Engineer: The target is an archaeal DUF371 domain-containing protein.

Target sequence: MKNNSLYEVIFAHGHKNILASHKTTIEFTKDLELSKKGDCIVAVASSKSLIELNDEFKKRLKKNNSKLAIIIEIEGLTEKIIANGTPKLLLSNTREIVIRKSDYIDDRTLAIKADKAACDLSANLRKKLKDPKKIVKITLWIN

Starting binder: MDEEKFKAIIKDFLEREGFKNVTDKDVEVFFEYILSLSKSDRKKILSLLSKYGGNLDEMEKFFSEEQKKRKQ

Predicted starting complex, target first:
């Protein structure tokens, strides 16, 4: 395999209870149900969890100071988040993917030192995330 | 209905939903997403796709048969 670009594509959808108000994280979940306290969750019914990511993608993400772009698309709107991977990532959780502004790591953590959290997504995009009929595409891109 | 015809329907659906530069990988990932869903969730997605082409009953039959093949 000689492809220099490594990326993953995840599909999910919106939910009426998505708030996207959290100040330090963004989360995608495989869960279909979402309570009104879903501050960090921005997409539900994710097609993949961390453990399901491609092994080569995971290896590349775990390199020291790897740089990850997370691209969220919904109904013609796009948001780009830049964050870092690290050798300390576990990438083993079966249901949730969390992107953090901090450098805290648990088994849900995809990336750290992110430049945006849920509250930093554009107002128009966050509004569209409240519609459960809208498909969300998430692209994870390692430079 | 065959897999390639279904993927064409998926591509048309994604383009009309506003996704830019829909690639073959996007279509393949979405196809696999549909395969991974429960029967009830799959029916909801397929109902959306039927607005842009394809027959709902044929699509449901196609995915039911495809799931059987992958259990072998």
């Amino acid at each position: 395999m000689k492809n220099n670009s490594l990326y993953e594509v995840i599909f999910a959808h919106g939910h009426k209870n998505i708030l996207a108000s959290h100040k330090t994280t963004i989360e995608f979940t495989k869960d279909l149900e979402l309570s009104k306290k879903g501050d960090c969750i921005v997409a539900v019914a994710s097609s993949k969890s961390l453990i399901e990511l491609n092994d080569e993608f995971k290896k590349r993400l775990k390199k020291n100071n790897s740089k990850l772009a997370i691209i969220i698309e919904i109904e013609g709107l796009t948001e780009k988040i830049i964050a870092n991977g690290t050798p300390k990532l576990l990438l083993s959780n079966t249901r949730e993917i969390v992107i953090r502004k901090s450098d805290y790591i648990d088994d849900r953590t995809l990336a750290i030192k992110a430049d945006k959290a849920a509250c930093d997504l554009s107002a128009n995009l966050r509004k569209k995330l409240k519609d459960p009929k809208k498909i969300v595409k998430i692209t994870l891109w390692i430079n | 209905m065959d897999e390639e015809k279904f993927k064409a329907i998926i591509k048309d659906f994604l383009e009309r939903e506003g996704f830019k530069n829909v690639t073959d990988k996007d279509v393949e990932v979405f196809f696999e997403y549909i395969l991974s869903l429960s029967k009830s969730d799959r029916k909801k997605i397929l109902s959306l796709l039927s607005k842009y082409g394809g027959n709902l009953d044929e699509m449901e039959k196609f995915f039911s048969e495809e799931q059987k093949k992958r259990k072998q």

Analyst: Every structure and binding outcome here is computed, not measured.

Engineer: The first step is F30M, in the binder's second helix, where F30 rests against target F11 and I135. What happens?

Analyst: Predicted affinity is about the same, so the starting design remains the current lead. Methionine keeps the F11 contact but loses I135, suggesting that this ring is dispensable.

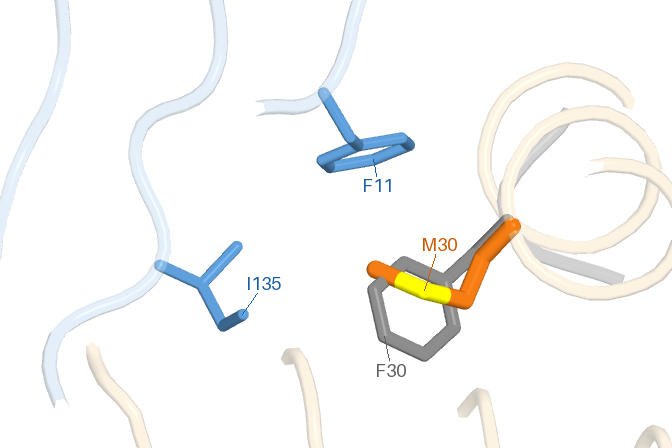
F30M beside target F11 and I135, with the old side chain gray, the new one orange and target residues blue. Each close-up shows one of several predicted models, with close polar atoms joined by dashes; the text counts only contacts that most of the models share.

Engineer: What about Y33W in the same helix? The tyrosine touches target F11 and S47 and hydrogen-bonds to the backbone of A45.

Analyst: Predicted binding is far stronger, and this becomes the current lead. Tryptophan preserves those interactions and also reaches target A12, H13 and I135. Its larger ring system probably covers more of these strands while still donating a hydrogen bond.

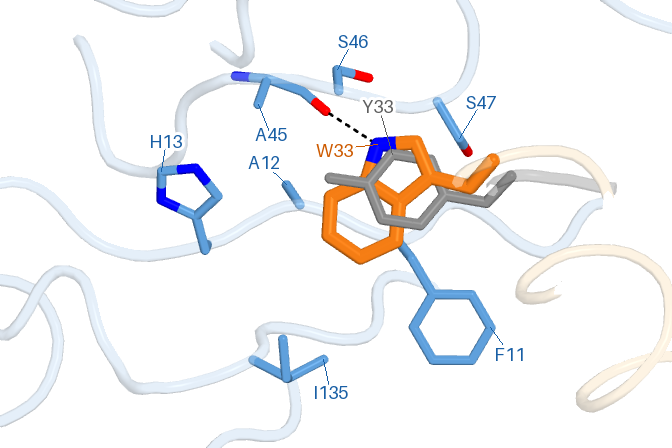
Y33W among target F11, A12, H13, A45, S47 and I135.

Engineer: Binder L14, in the first helix, leans on target F11. How does L14F fare?

Analyst: Predicted affinity decreases sharply, so leucine stays. Phenylalanine still meets F11, and contacts appear elsewhere, including a salt bridge from binder E17 to target K134. However, binder W33 loses target H13 and its hydrogen bond to A45, while binder K25 loses its bond to the target's Y7 backbone. The added bulk may shift the binder's seating.

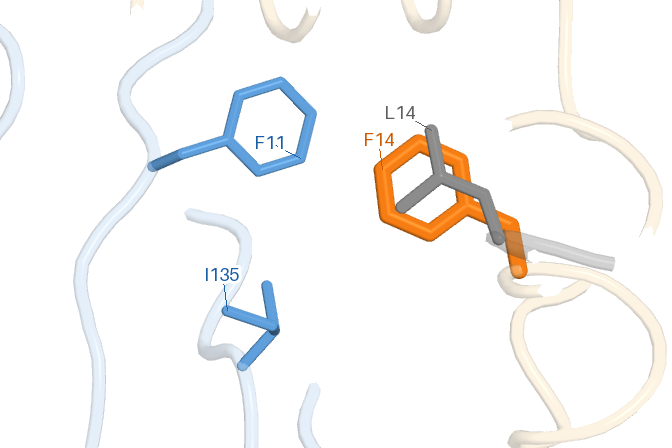
L14F near target F11 and I135.

Engineer: And F19Y? This binder loop residue lies against target E73, I135 and K137.

Analyst: It is expected to be a much weaker binder, and F19 is kept. Tyrosine retains E73 and K137 but trades packing against I135 for a hydrogen bond to its backbone. Binder E17 also ends up near the like-charged target E75. Accommodating the hydroxyl probably costs more than the bond returns.

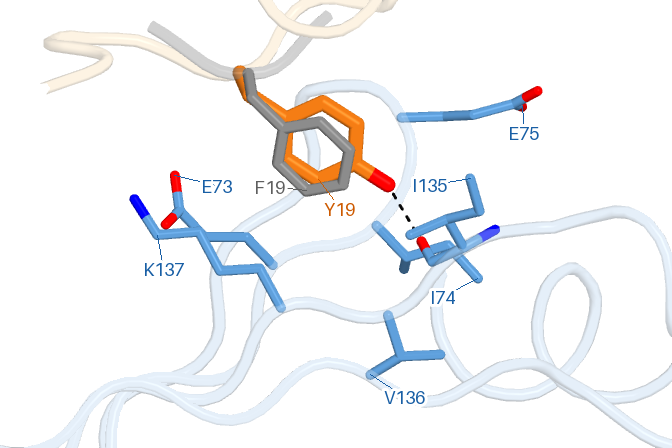
F19Y with target E73, E75, I135 and K137.

Engineer: Binder E17, in the first helix, only grazes target E75 and G76. What does E17R do?

Analyst: The predicted effect is neutral, leaving the current lead in place. Arginine forms a salt bridge with target E75 and a hydrogen bond to the K133 backbone. Binder D41 gains target H13, while binder F30 loses target I135. The new polar interactions may barely repay the cost of displacing water.

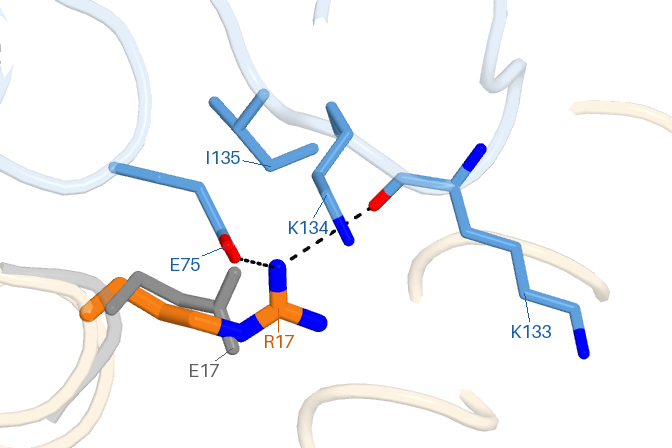
E17R alongside target E75 and K133.

Engineer: Next is F19M+F30Y+L48F. Binder F19 contacts target E73, I135 and K137, binder F30 meets target F11 and I135, and binder L48, in the third helix, touches target K133.

Analyst: Predicted binding is far weaker, and none is kept. The binder has no reliable placement, so its contacts cannot be read and no single swap can be blamed.

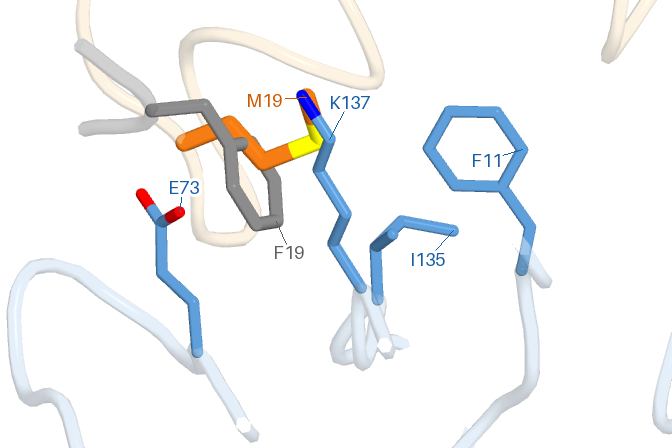
F19M with target F11, E73, I135 and K137.

Engineer: How about S38P+K44F+L49I? Binder S38 is in a loop, K44 and L49 are in the third helix, and none touches the target consistently.

Analyst: Predicted affinity increases, and all three enter the current lead. P38 meets target L32, F44 lies against target P132 and K133, and I49 makes no lasting contact. New nonpolar packing on the target's loops plausibly helps, though the credit belongs to the set.

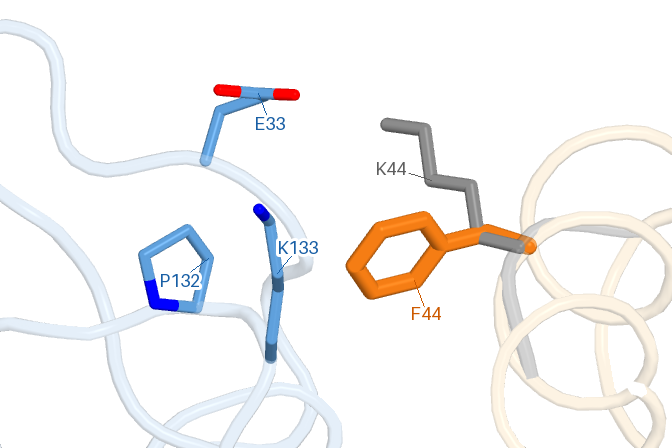
K44F near target P132 and K133.

Engineer: Does E17R behave differently in this background? Binder E17 now skims target E75, G76 and K133.

Analyst: Predicted affinity again hardly moves, so E17 stays. Arginine hydrogen-bonds to the target's K133 backbone, this time without the salt bridge, and binder F30 loses target I135. The gain and loss may cancel.

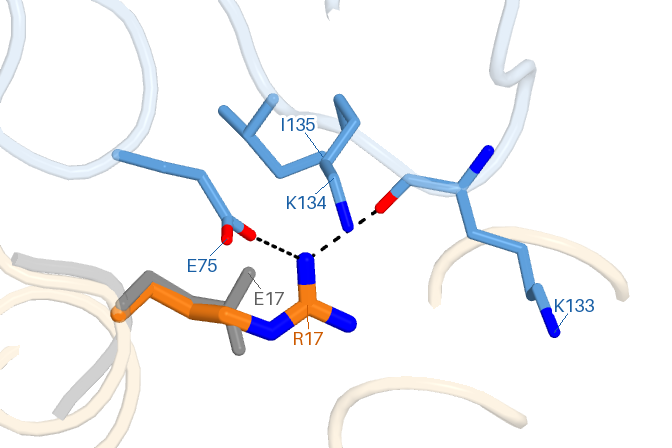
E17R beside target E75, K133 and I135.

Engineer: What follows from L48D, where the binder's leucine rests on target K133?

Analyst: The predicted effect is strongly negative, and the swap is dropped. Aspartate scarcely reaches K133, although binder D41 gains a hydrogen bond to target H13. Leucine probably uses the lysine's nonpolar portion, which a short carboxylate covers poorly despite its opposite charge.

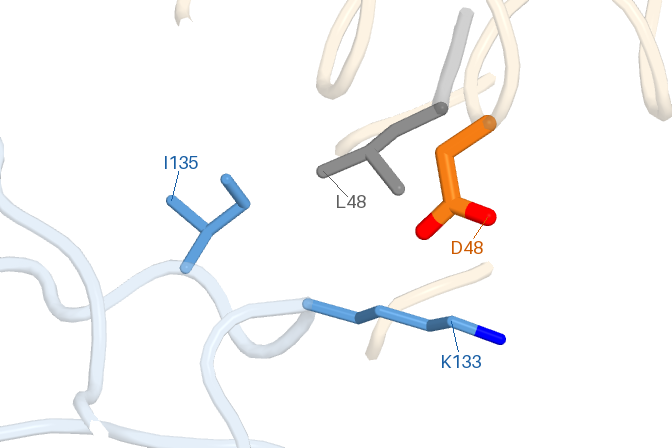
L48D next to target K133 and I135.

Engineer: Binder D41, also in the third helix, sits against target L32. What about D41H?

Analyst: Predicted affinity is higher, making this the current lead. Histidine keeps L32 and hydrogen-bonds to target H13, which binder F44 now touches too. A ring that can both pack and hydrogen-bond seems to suit this partly polar patch.

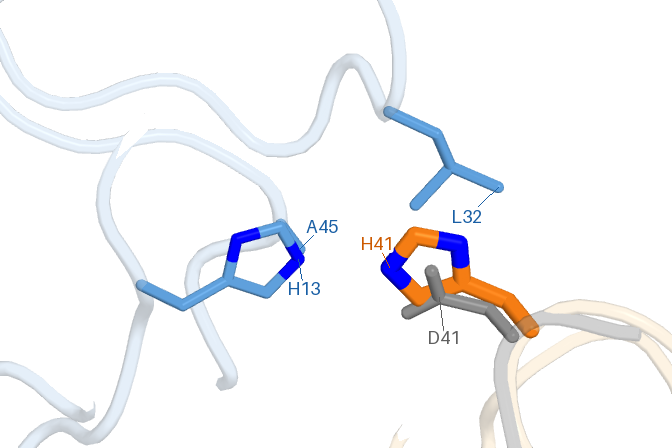
D41H with target H13, L32 and A45.

Engineer: Then comes L14R, replacing the binder leucine that touches target F11.

Analyst: This is expected to be a far weaker binder, so L14 remains. Arginine still contacts F11, but binder W33 loses its packing against target A45. As with phenylalanine, a larger side chain here may disturb the tryptophan's fit.

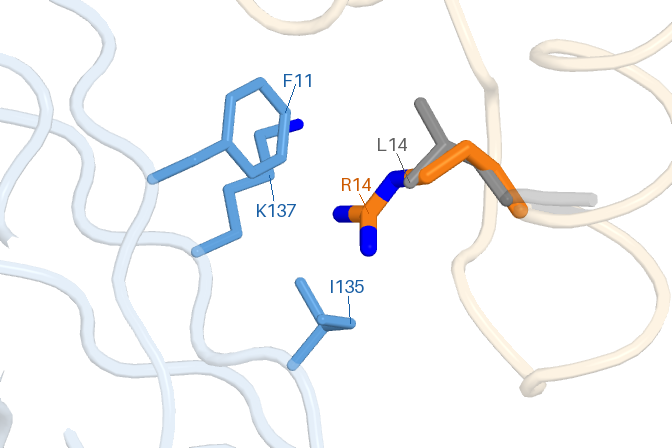
L14R near target F11, I135 and K137.

Engineer: What of F19K+W33Y+I45S? Binder F19 lies on target E73, I135 and K137. Binder W33 covers target F11, A12, H13, A45, S47 and I135 and bonds to the A45 backbone. Binder I45, in the third helix, brushes target H13 and I135.

Analyst: Predicted affinity is much lower, and the current lead stands. No dependable bound arrangement emerges. Reversing the earlier tryptophan gain probably contributes, but this step cannot separate the swaps.

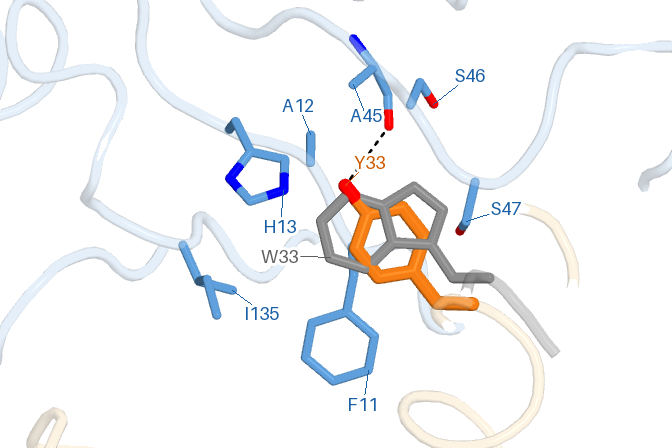
W33Y among target F11, H13, A45, S47 and I135.

Engineer: And L48K, again replacing the binder leucine against target K133?

Analyst: Predicted binding is weaker, so leucine is retained. Lysine touches target K133 and I135 and hydrogen-bonds to the K133 backbone, while binder H41 gains packing against target H13. These added contacts do not explain the decline. Partly burying a charge beside another lysine might.

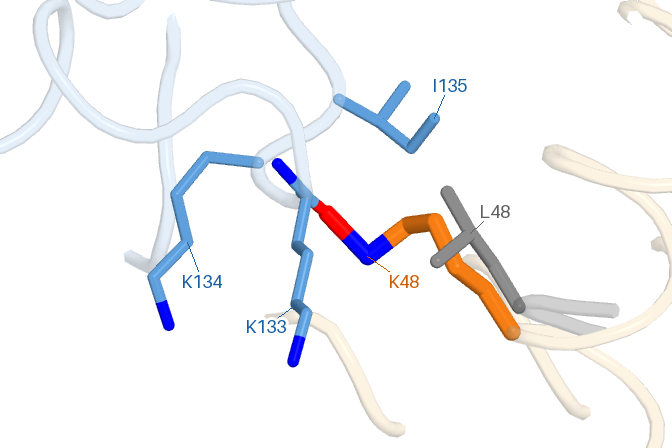
L48K beside target K133, K134 and I135.

Engineer: How does K25D+F30E+H41V turn out? Binder K25, in the second helix, touches target Y7 and bonds to its backbone. Binder F30 meets target F11 and I135, and binder H41 bonds to target H13 and touches L32.

Analyst: Predicted affinity decreases greatly, and the set is discarded. The binder cannot be placed with confidence. Putting a charge against the target's nonpolar F11 and I135 is one possible cause, as is losing those hydrogen bonds.

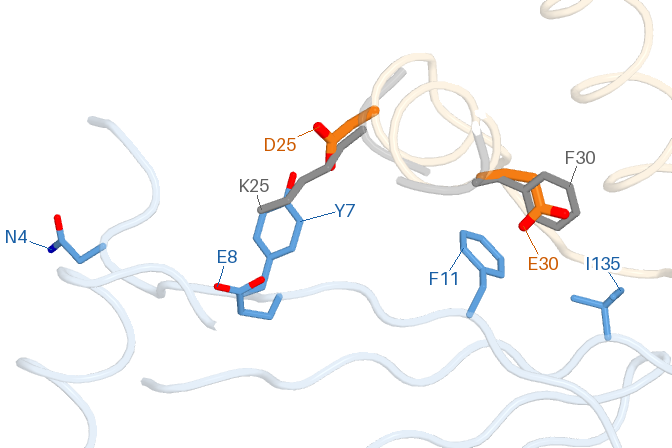
K25D+F30E with target Y7, E8, F11 and I135.

Engineer: Binder D26, in the second helix, touches target F11 and forms a salt bridge with K137. What does D26E change?

Analyst: Predicted binding is essentially unchanged, so D26 stays. Glutamate keeps both interactions and adds packing against target V9 and K137. Either acid apparently serves, with the extra reach perhaps offset by extra flexibility.

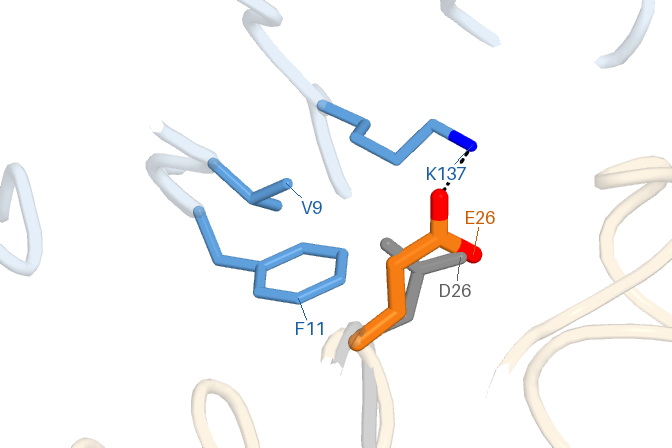
D26E alongside target V9, F11 and K137.

Engineer: What about L14E+F30M+L48I? Binder L14 touches target F11, binder F30 touches target F11 and I135, and binder L48 touches target K133.

Analyst: The predicted effect is roughly neutral, and the current lead holds. E14 only grazes target F11, M30 keeps F11 alone, and I48 reaches target K133 and I135. Binder F19 and I45 gain target F11 and H13 respectively, and binder K20 bonds to the target's E73 backbone. These gains may offset the losses, or position 14 may tolerate charge better than bulk.

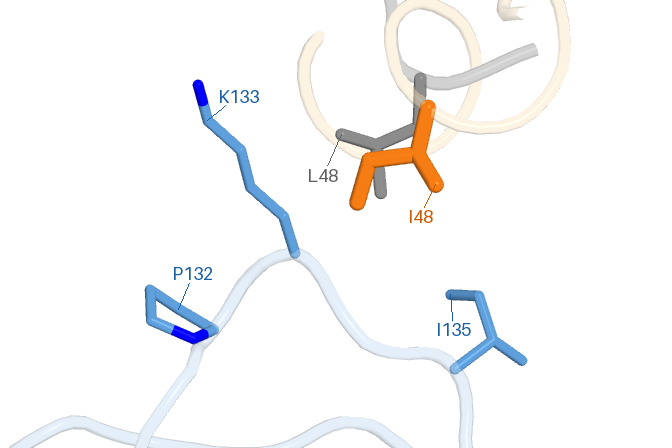
L48I near target P132, K133 and I135.

Engineer: Which design is best overall?

Analyst: The one carrying Y33W+S38P+D41H+K44F+L49I. It is expected to be a far stronger binder than the start, and its interface is predicted with confidence.

Final binder: MDEEKFKAIIKDFLEREGFKNVTDKDVEVFFEWILSLPKSHRKFILSLISKYGGNLDEMEKFFSEEQKKRKQ

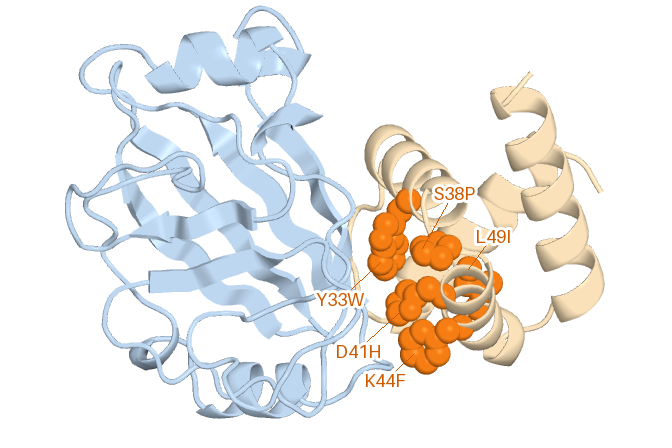
The whole final complex, with the target pale blue, the binder pale orange and side chains that differ from the start as orange spheres.

Engineer: So what does this target want from a binder?

Analyst: The predictions favor nonpolar coverage of the target's strands around F11 and I135. The clearest gain comes from tryptophan at binder position 33, which combines broad packing with a hydrogen bond to the target's A45 backbone. Around it, binder F13, L14, F19, V29 and F30 supply hydrophobic contacts, with methionine tolerated at 30. Binder K25 bonds to the backbone of target Y7, and either acid at binder position 26 pairs with target K137.

Toward the target's loops, they favor histidine at binder position 41, against target L32 and H13, and a nonpolar side chain such as leucine at 48, against target K133. Binder P38 and F44 extend the packing to target L32 and P132, though their benefit is seen only jointly with I49.

The swaps to avoid in the binder are larger side chains at 14, a hydroxyl on the ring at 19, and either charge at 48. An extra hydrogen bond or salt bridge does not reliably raise predicted affinity, especially when existing packing is lost along the way.